The target is a Roadblock/LAMTOR2 domain-containing protein, or possibly a single domain of it, with this sequence: MSEEITGILNSLKSIKGVHGAVLIEKFGLIKGSALPGWVDQEAVAAMVTLILKASQRASKELEQGQFFSAIIESEKGKILFSEIKGSILCIITTKETKLGIINLKLDAASSALEDVI

The binder is a nanobody of 120 residues, which starts as: DVQLVESGGGLVQPGGSLRLSCAASGFTVPIEMMGWFRQAPGKEREFIGSIDTDDDTTFYAVSEKGRFTISRDNSKNTLYLQMNSLRPEDTAVYYCAALVIYRLRASYYWGQGTLVTVSS

Folding the sequences together gives this model.
């Protein structure tokens, strides 16, 4: 199971403009990771957990319904969050990465991840 | 200081029910989430489900299939797992877990576990 997840995440990392990917379950535990070696995975898990909780609350309080995804755009890149079967796929990309292209790749990876989680 | 203590495990016949409890004590920072895991002999620890301590929203692993319910007693800082329609494959050590986030660092605390045996 973990090897299959890591393989899928590595395939995402091989896409031009993708710096890393991580799959985190809702309890904040990392199910699999393809992050650069200098990344503090505990800090990432904490950060993703807090962002998820805040996003779910915002969606609920603004009567927007169920949270599915979020995007953080910053000076040097993008961080994408997508819910998959109760886990959160987090992808780190360059600023130039186009959402349309990454969404197609995300759909394929999401389907593969759903089969193994 | 920090403790998670599970109780309520035991021997039960197939089709039966059990309620597990987890008492949390000694936490000086609020718990962000609590959850239940289990580990059958020779297998990896399996996530069952979790509860968000801010609003008691629950989440269950897909394999659970609606037989288990997670709840909490805020006044006693106690987490519950209600298990119904038990099967022999539910035999495992059940663990309570707590997630604390402090200054953007995640810390995980685990109980020692309680054994559930489903057998005739």
């Amino acid at each position: 199971m973990s090897e299959e997840i890591t393989g899928i995440l590595n395939s995402l990392k091989s896409i031009k403009g993708v710096h890393g990917a991580v799959l985190i379950e809702k309890f904040g535990l990392i199910k699999g990771s393809a992050l650069p070696g200098w990344v503090d995975q505990e800090a990432v898990a904490a950060m993703v957990t807090l962002i998820l909780k805040a996003s779910q609350r915002a969606s609920k309080e603004l009567e927007q319904g169920q949270f599915f995804s979020a995007i953080i755009e910053s000076e040097k890149g993008k961080i994408l969050f997508s819910e998959i079967k109760g886990s959160i796929l987090c992808i780190i990309t360059t600023k130039e990465t186009k959402l349309g292209i990454i969404n197609l790749k995300l759909d394929a990876a999401s389907s593969a991840l759903e089969d193994v989680i | 200081d920090v403790q998670l203590v599970e109780s309520g495990g035991g021997l039960v016949q197939p089709g039966g029910s059990l309620r597990l409890s987890c008492a949390a004590s000694g936490f000086t920072v609020p718990i962000e989430m609590m959850g239940w895991f289990r580990q059958a002999p020779g297998k990896e620890r399996e996530f069952i489900g979790s509860i968000d301590t801010d609003d008691d929203t629950t989440f269950y692993a897909v394999s659970e299939k609606g037989r288990f319910t997670i709840s909490r007693d805020n006044s006693k800082n106690t987490l519950y797992l209600q298990m119904n329609s038990l099967r022999p494959e539910d035999t495992a050590v059940y663990y309570c877990a707590a997630l604390v986030i402090y200054r953007l660092r995640a810390s995980y605390y685990w109980g020692q576990g309680t054994l559930v045996t489903v057998s005739s």

Residues are numbered sequentially along each chain, without an antibody numbering scheme. On one side of the target's site, Phe27 sits in a loop flanked by the strand residues Glu25, Lys26, Gly28 and Leu29, with Gly86 nearby. On the other, a helical surface presents Ala45, Ala46, Thr49 and Leu50, followed by the positively charged Lys53, Arg57 and Lys60.

All structures and effects on binding described here are computed rather than measured. Each step makes one or two replacements in the binder's parent sequence, meaning the best design so far, and is judged against that parent.

What is the expected binding outcome of Met33Phe? It is likely impaired relative to the parent sequence. In CDR1, the binder's methionine rests against target Lys26 and Phe27, whereas the phenylalanine variant cannot be placed with confidence. A rigid ring may fit poorly where a flexible chain lies, though there is no reliable structure to show it. Met33 stays.

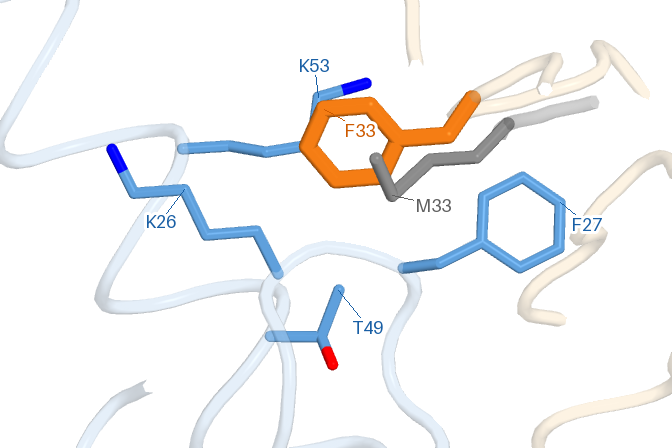
Met33Phe is shown with the old side chain in gray, the new one in orange, and target Lys26, Phe27, Thr49 and Lys53 in blue. In every panel, a dashed line is a polar contact in that particular model; some don't hold up in repeat predictions, and the text doesn't count them.

How does binding shift, if at all, with Glu32Asn? It is not predicted to shift. This CDR1 glutamate has a salt bridge and a backbone hydrogen bond to target Lys53. Neutral asparagine keeps only the hydrogen bond, while binder Leu104 picks up contact with target Met47. The salt bridge seems either dispensable or compensated for, and the parent is kept.

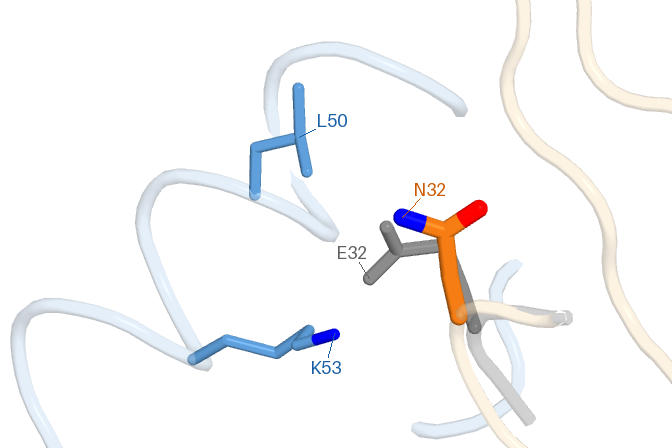
Glu32Asn appears beside target Leu50 and Lys53.

Gain, loss or no change from Ala97Phe? A large predicted loss. At the base of CDR3, the alanine's methyl group meets target Phe27. The variant has no dependable pose, so it is only an inference that the added ring crowds the space the target's ring needs. Ala97 is retained.

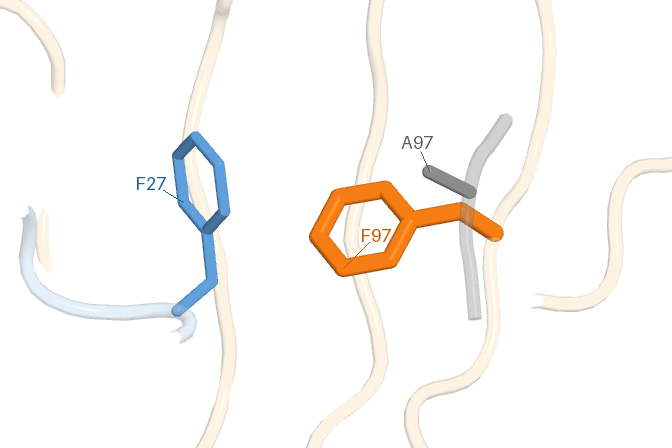
Ala97Phe is drawn with target Phe27.

Are Phe59His and Tyr108Gly together a help, a hindrance or neither? Neither, by prediction, so the parent stands. In CDR2, Phe59 lies against target Lys26 and Gly86, while histidine only grazes the lysine. In CDR3, Tyr108 covers target Phe27, Gly28 and Leu29, while glycine hardly reaches Phe27.

Binder Glu32 and Asp54 also lose their bonds to target Lys53, but binder Phe37, Leu99 and Ile101 gain contact with target Glu25, Thr49 and Lys53, respectively. These gains may offset the losses, or one replacement may mask the other.

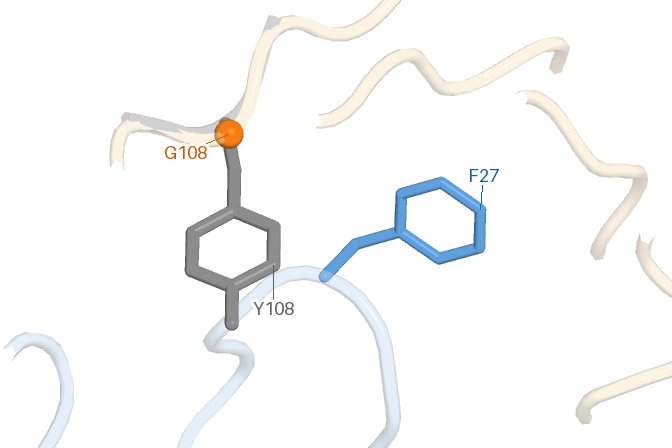
Tyr108Gly is shown near target Phe27, with the old binder laid onto the new pose.

Does Tyr108Met build on, match or undermine what the parent does? It undermines predicted binding and is dropped. Besides covering target Phe27 through Leu29, the tyrosine forms a hydrogen bond to the backbone of target Gly28. No trustworthy pose emerges with methionine, whose flexible chain may be a poor substitute for a flat ring here.

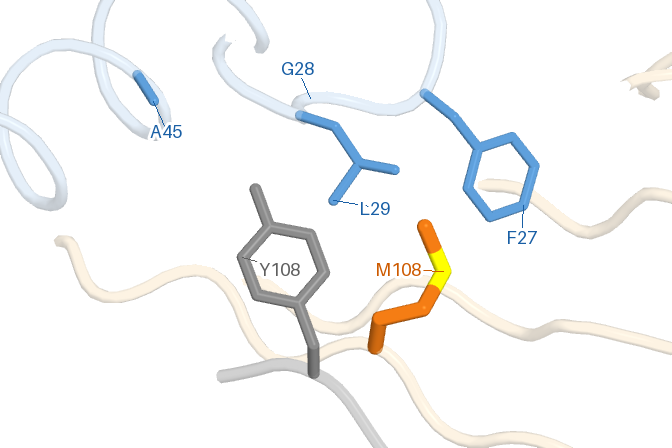
Tyr108Met appears with target Phe27, Gly28, Leu29 and Ala45.

What outcome is expected from Arg105Tyr? Binding is likely impaired. This CDR3 arginine forms salt bridges with target Asp40 and Glu42, whereas tyrosine merely brushes target Asp40 and Ala46. Removing a positive charge from beside an acidic patch is a plausible cause, and Arg105 remains.

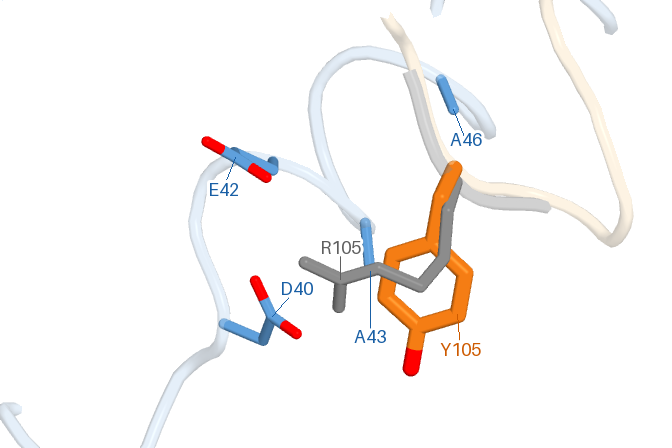
Arg105Tyr is drawn beside target Asp40, Glu42, Ala43 and Ala46.

Which way, if any, does binding shift with Phe59Ser? It shifts upward in the prediction, and Ser59 enters the parent sequence. The ring's contact with target Lys26 and Gly86 gives way to a hydrogen bond to that lysine, which also gains one from binder Ser50. Small hydroxyl groups may suit its charged tip better than a bulky ring does.

Elsewhere, binder Leu99 now reaches target Thr49 and Lys53, while binder Glu32 and Asp54 lose their salt bridges to Lys53.

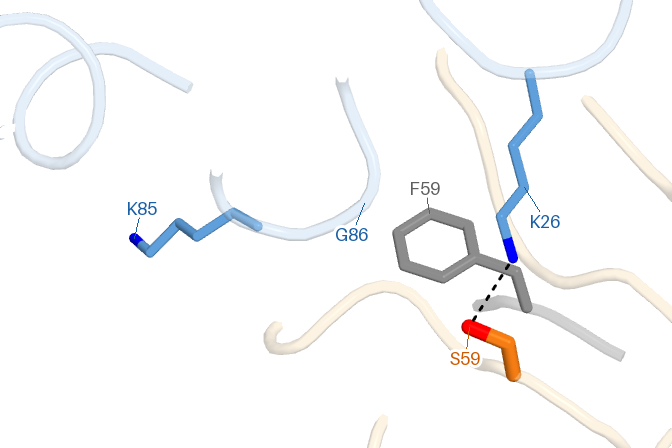
Phe59Ser is shown with target Lys26, Lys85 and Gly86.

Gain, loss or no change from Gly35Ala with Tyr108Asn? A computed loss, and neither is kept. In CDR1, alanine makes fuller contact with target Phe27 than glycine does. However, Tyr108 in this parent spans target Phe27, Gly28, Ala46 and Thr49, with hydrogen bonds to Thr49 and the Ala45 backbone, and asparagine only skims target Phe27 and Leu29. The binder moves, and its Ser50 loses the bond to target Lys26. The missing ring is a reasonable suspect, but the two effects cannot be separated.

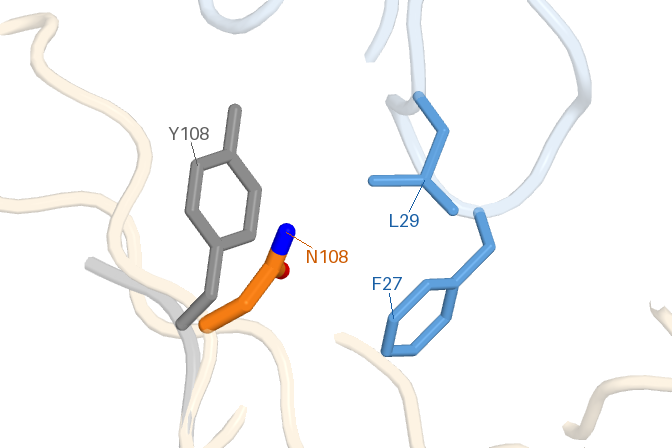
Tyr108Asn appears near target Phe27 and Leu29, with the old binder superposed on the new pose.

What is the verdict on Leu99Ile: help, hindrance or neither? A hindrance to modelled binding. This CDR3 leucine touches target Phe27, Thr49 and Lys53, and isoleucine keeps the first two but misses the lysine. Since the side chains are equal in size, the position of the branch probably matters. Leu99 stays.

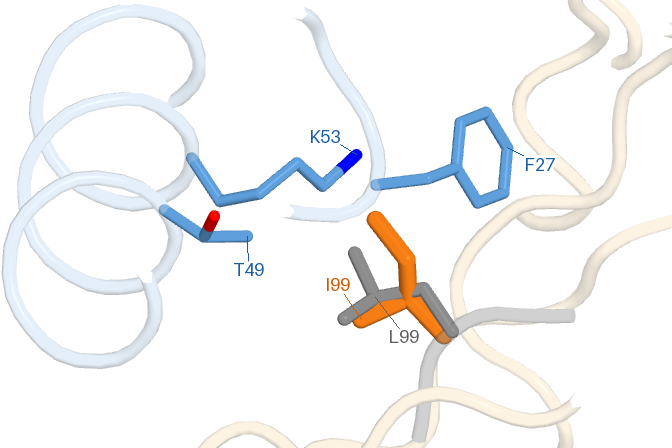
Leu99Ile is drawn among target Phe27, Thr49 and Lys53.

Does Gly35Tyr strengthen, preserve or undermine the parent's binding? It is predicted to undermine it. Glycine scarcely meets target Phe27, and tyrosine adds a hydrogen bond to that residue's backbone. Yet the binder repositions, losing the link from its Ser50 to target Lys26 and from its Asp55 to target Lys60, although its Glu32 regains bonds to target Lys53. Making room for the ring may cost more than the new bonds return, and Gly35 is kept.

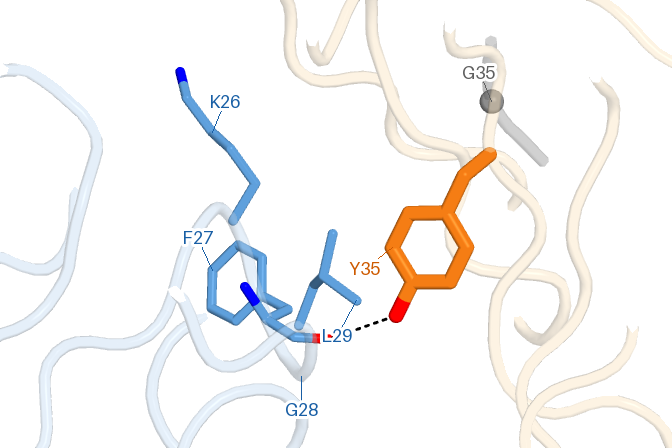
Gly35Tyr is shown with target Lys26, Phe27, Gly28 and Leu29.

How is Ser59Glu expected to compare with the parent? Binding is likely comparable. Glutamate lies along target Lys26 and replaces serine's hydrogen bond with a salt bridge. It also comes close to the negative charge of target Glu83, and binder Ser50 loses its bond to the lysine. These effects may roughly cancel, and Ser59 remains.

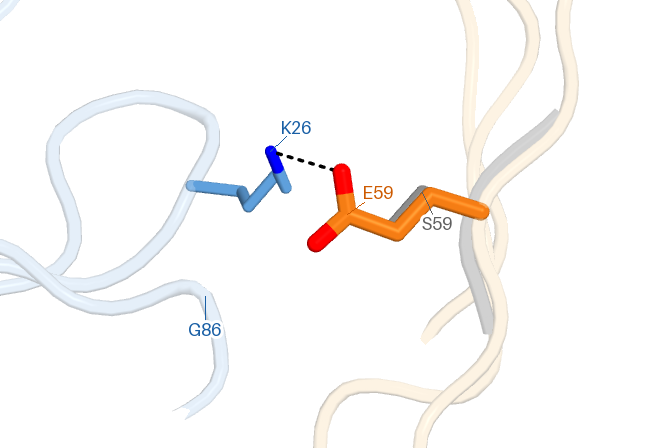
Ser59Glu appears beside target Lys26 and Gly86.

Does binding shift with Tyr108His, and in which direction? Predicted binding shifts upward, and His108 joins Ser59 in the parent sequence. Where tyrosine extends to the target's helix, the smaller ring settles on target Phe27, Gly28 and Leu29 and forms a hydrogen bond to the Phe27 backbone.

Binder Glu32 and Asp54 recover salt bridges to target Lys53, and binder Asp55 switches from target Lys60 to Arg57, while some contact with target Lys26 is lost. The benefit could come from the ring's fit, the rearranged charges or both.

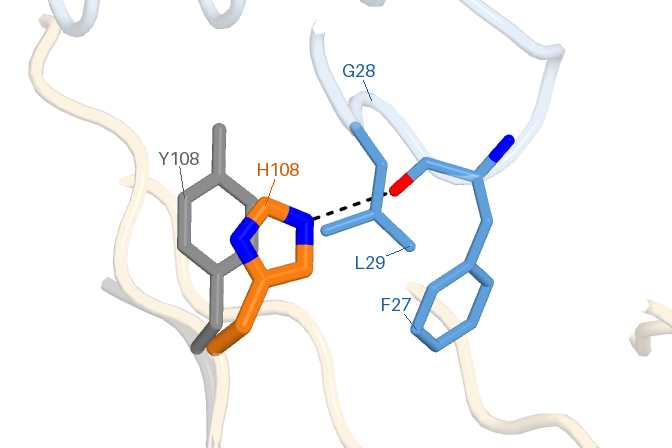
Tyr108His is drawn with target Phe27, Gly28 and Leu29, with the old binder overlaid on the new pose.

Gain, loss or no change from Thr57Ser with His108Tyr? A predicted loss, leaving the parent as it is. Neither threonine nor serine at binder position 57, in CDR2, has lasting contact with the target. Tyrosine covers the same target residues as histidine, but bonds to the backbone of Gly28 instead of Phe27. The result agrees with the preceding comparison of these rings, although a contribution from Thr57Ser is possible.

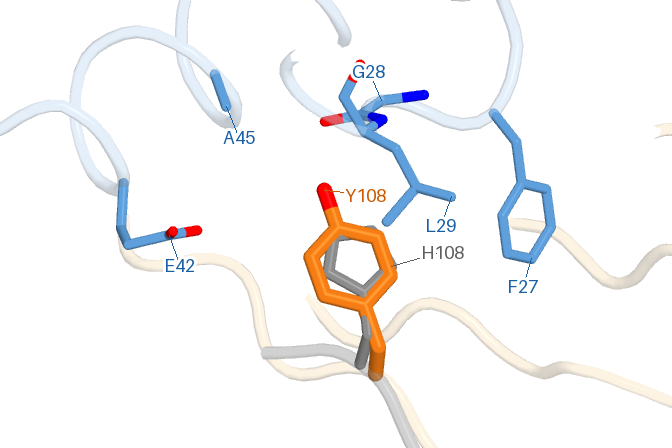
His108Tyr is shown with target Phe27, Gly28, Leu29, Glu42 and Ala45.

Do Ser59Met and His108Phe together help, hinder or do neither? They help predicted binding, and both pass into the parent sequence. Ser59 by now only grazes target Lys26, whereas methionine rests on Lys26 and Gly86. Phenylalanine gives up histidine's hydrogen bond but stretches from target Phe27 and Gly28 to Ala46 and Thr49.

The binder shifts, its Glu32 and Asp54 lose their salt bridges to target Lys53, and its Asp55 returns to target Lys60. Broader nonpolar contact may explain the gain, but neither replacement can take the credit alone.

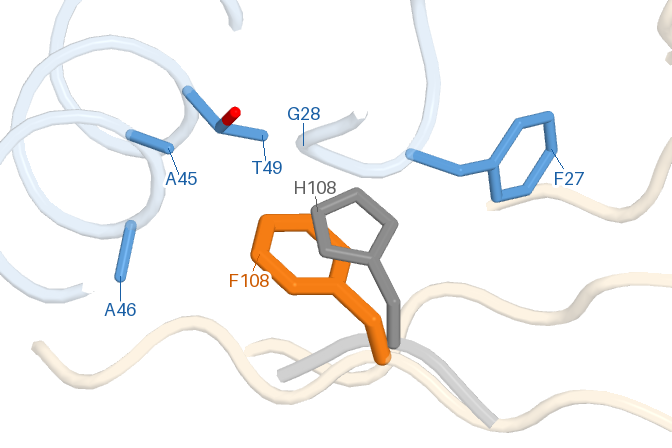
His108Phe appears with target Phe27, Gly28, Ala45, Ala46 and Thr49, with the old binder laid onto the new pose.

Do Met33Ile and Met59Phe build on, keep pace with or undermine the parent? They greatly undermine its predicted binding, so both methionines stay. Isoleucine keeps the contact with target Phe27 and adds Lys53, while phenylalanine meets target Lys26 and Gly86 just as methionine does. The contacts do not explain so large a drop, or show which replacement causes it.

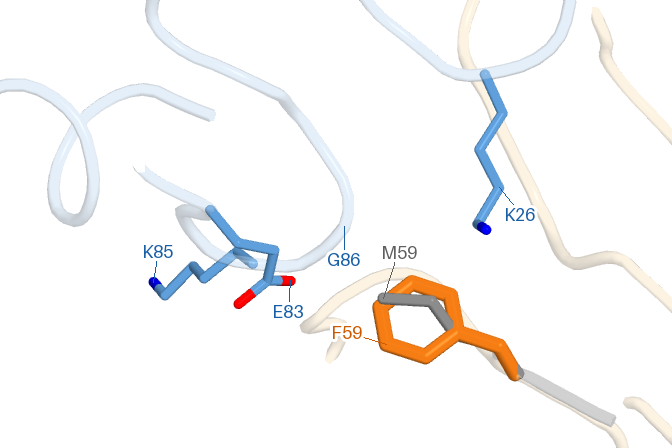
Met59Phe is drawn beside target Lys26, Glu83, Lys85 and Gly86.

What is the expected effect of Phe108Asn? Binding is likely much impaired. The ring's broad contact with target Phe27, Gly28, Ala46 and Thr49 shrinks to a light touch on Phe27 and Leu29. The binder moves and regains salt bridges to target Lys53, but these apparently cannot make up for the lost nonpolar surface. Phe108 is retained.

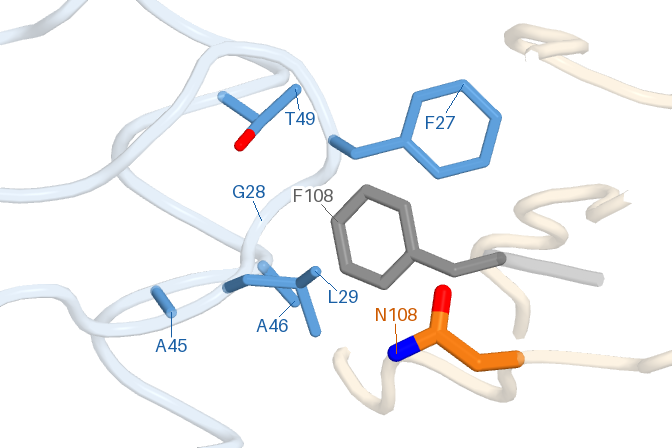
Phe108Asn is shown with target Phe27, Gly28, Leu29, Ala45, Ala46 and Thr49.

How, if at all, does Leu99Val shift binding? It shifts sharply downward in the prediction. Valine still touches target Phe27 but loses both Thr49 and Lys53. Like isoleucine, it branches close to the backbone, and it is also smaller, which suggests that leucine's reach to the helix matters. The parent is unchanged.

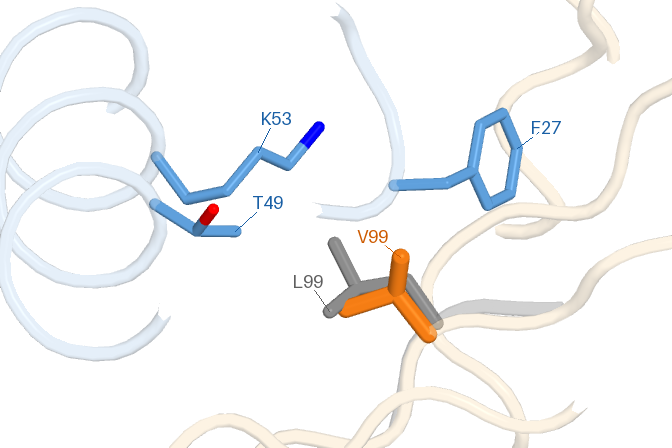
Leu99Val appears among target Phe27, Thr49 and Lys53.

Gain, loss or no change from Met33Lys? A modelled loss. Lysine preserves the contact with target Phe27 and adds a hydrogen bond to the backbone of target Lys26. The pose changes, gaining salt bridges to target Lys53 but losing the one to Lys60, along with binder Phe47's contact with target Glu25. A positive charge may be unwelcome beside the target's ring and nearby lysines, and Met33 stays.

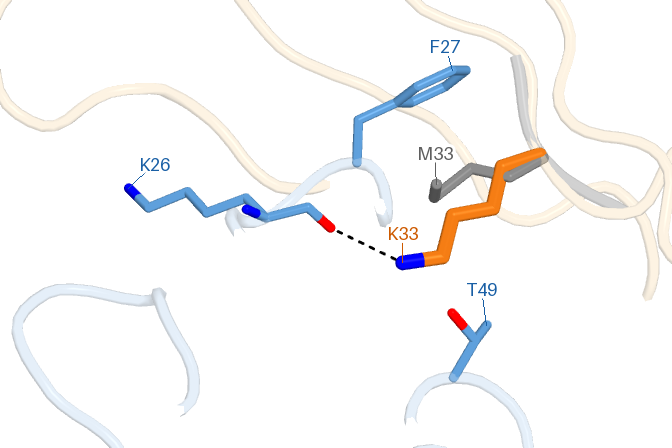
Met33Lys is drawn with target Lys26, Phe27 and Thr49, with the old binder superposed on the new pose.

The best design of the series differs from the start by Phe59Met and Tyr108Phe. Its predicted binding is far better than that of the start, and its interface is modelled with moderate confidence. Its sequence is: DVQLVESGGGLVQPGGSLRLSCAASGFTVPIEMMGWFRQAPGKEREFIGSIDTDDDTTMYAVSEKGRFTISRDNSKNTLYLQMNSLRPEDTAVYYCAALVIYRLRASFYWGQGTLVTVSS

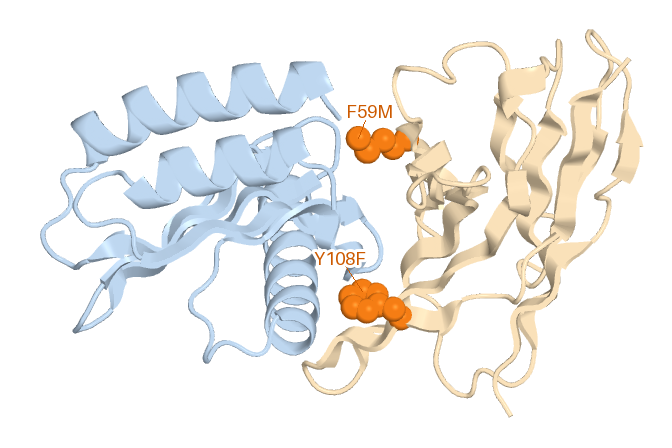
The whole final complex is shown with the target in pale blue, the binder in pale orange, and the side chains that differ from the start as orange spheres.

Against this target, the predictions favor a close, mostly nonpolar enclosure for target Phe27, built from binder Met33, Phe37, Ser50, Ala97, Leu99, Phe108 and Trp110. Within the binder, they prefer methionine to phenylalanine or lysine at 33, small residues at 35 and 97, and leucine at 99, where it reaches the target's helix. Position 108 does best with a ring: histidine, or phenylalanine when paired with Met59. Methionine and asparagine fare worse there, although glycine is tolerated alongside His59.

At binder position 59, facing target Lys26, the predictions favor serine over phenylalanine, rate glutamate about equal to serine, and place methionine in the best combination. They also prefer arginine to tyrosine at binder position 105, near the target's acidic patch in the starting pose. What they discourage is crowding target Phe27, putting isoleucine or valine at binder position 99, and giving up nonpolar contact in exchange for salt bridges to target Lys53, which appear in better and worse variants alike.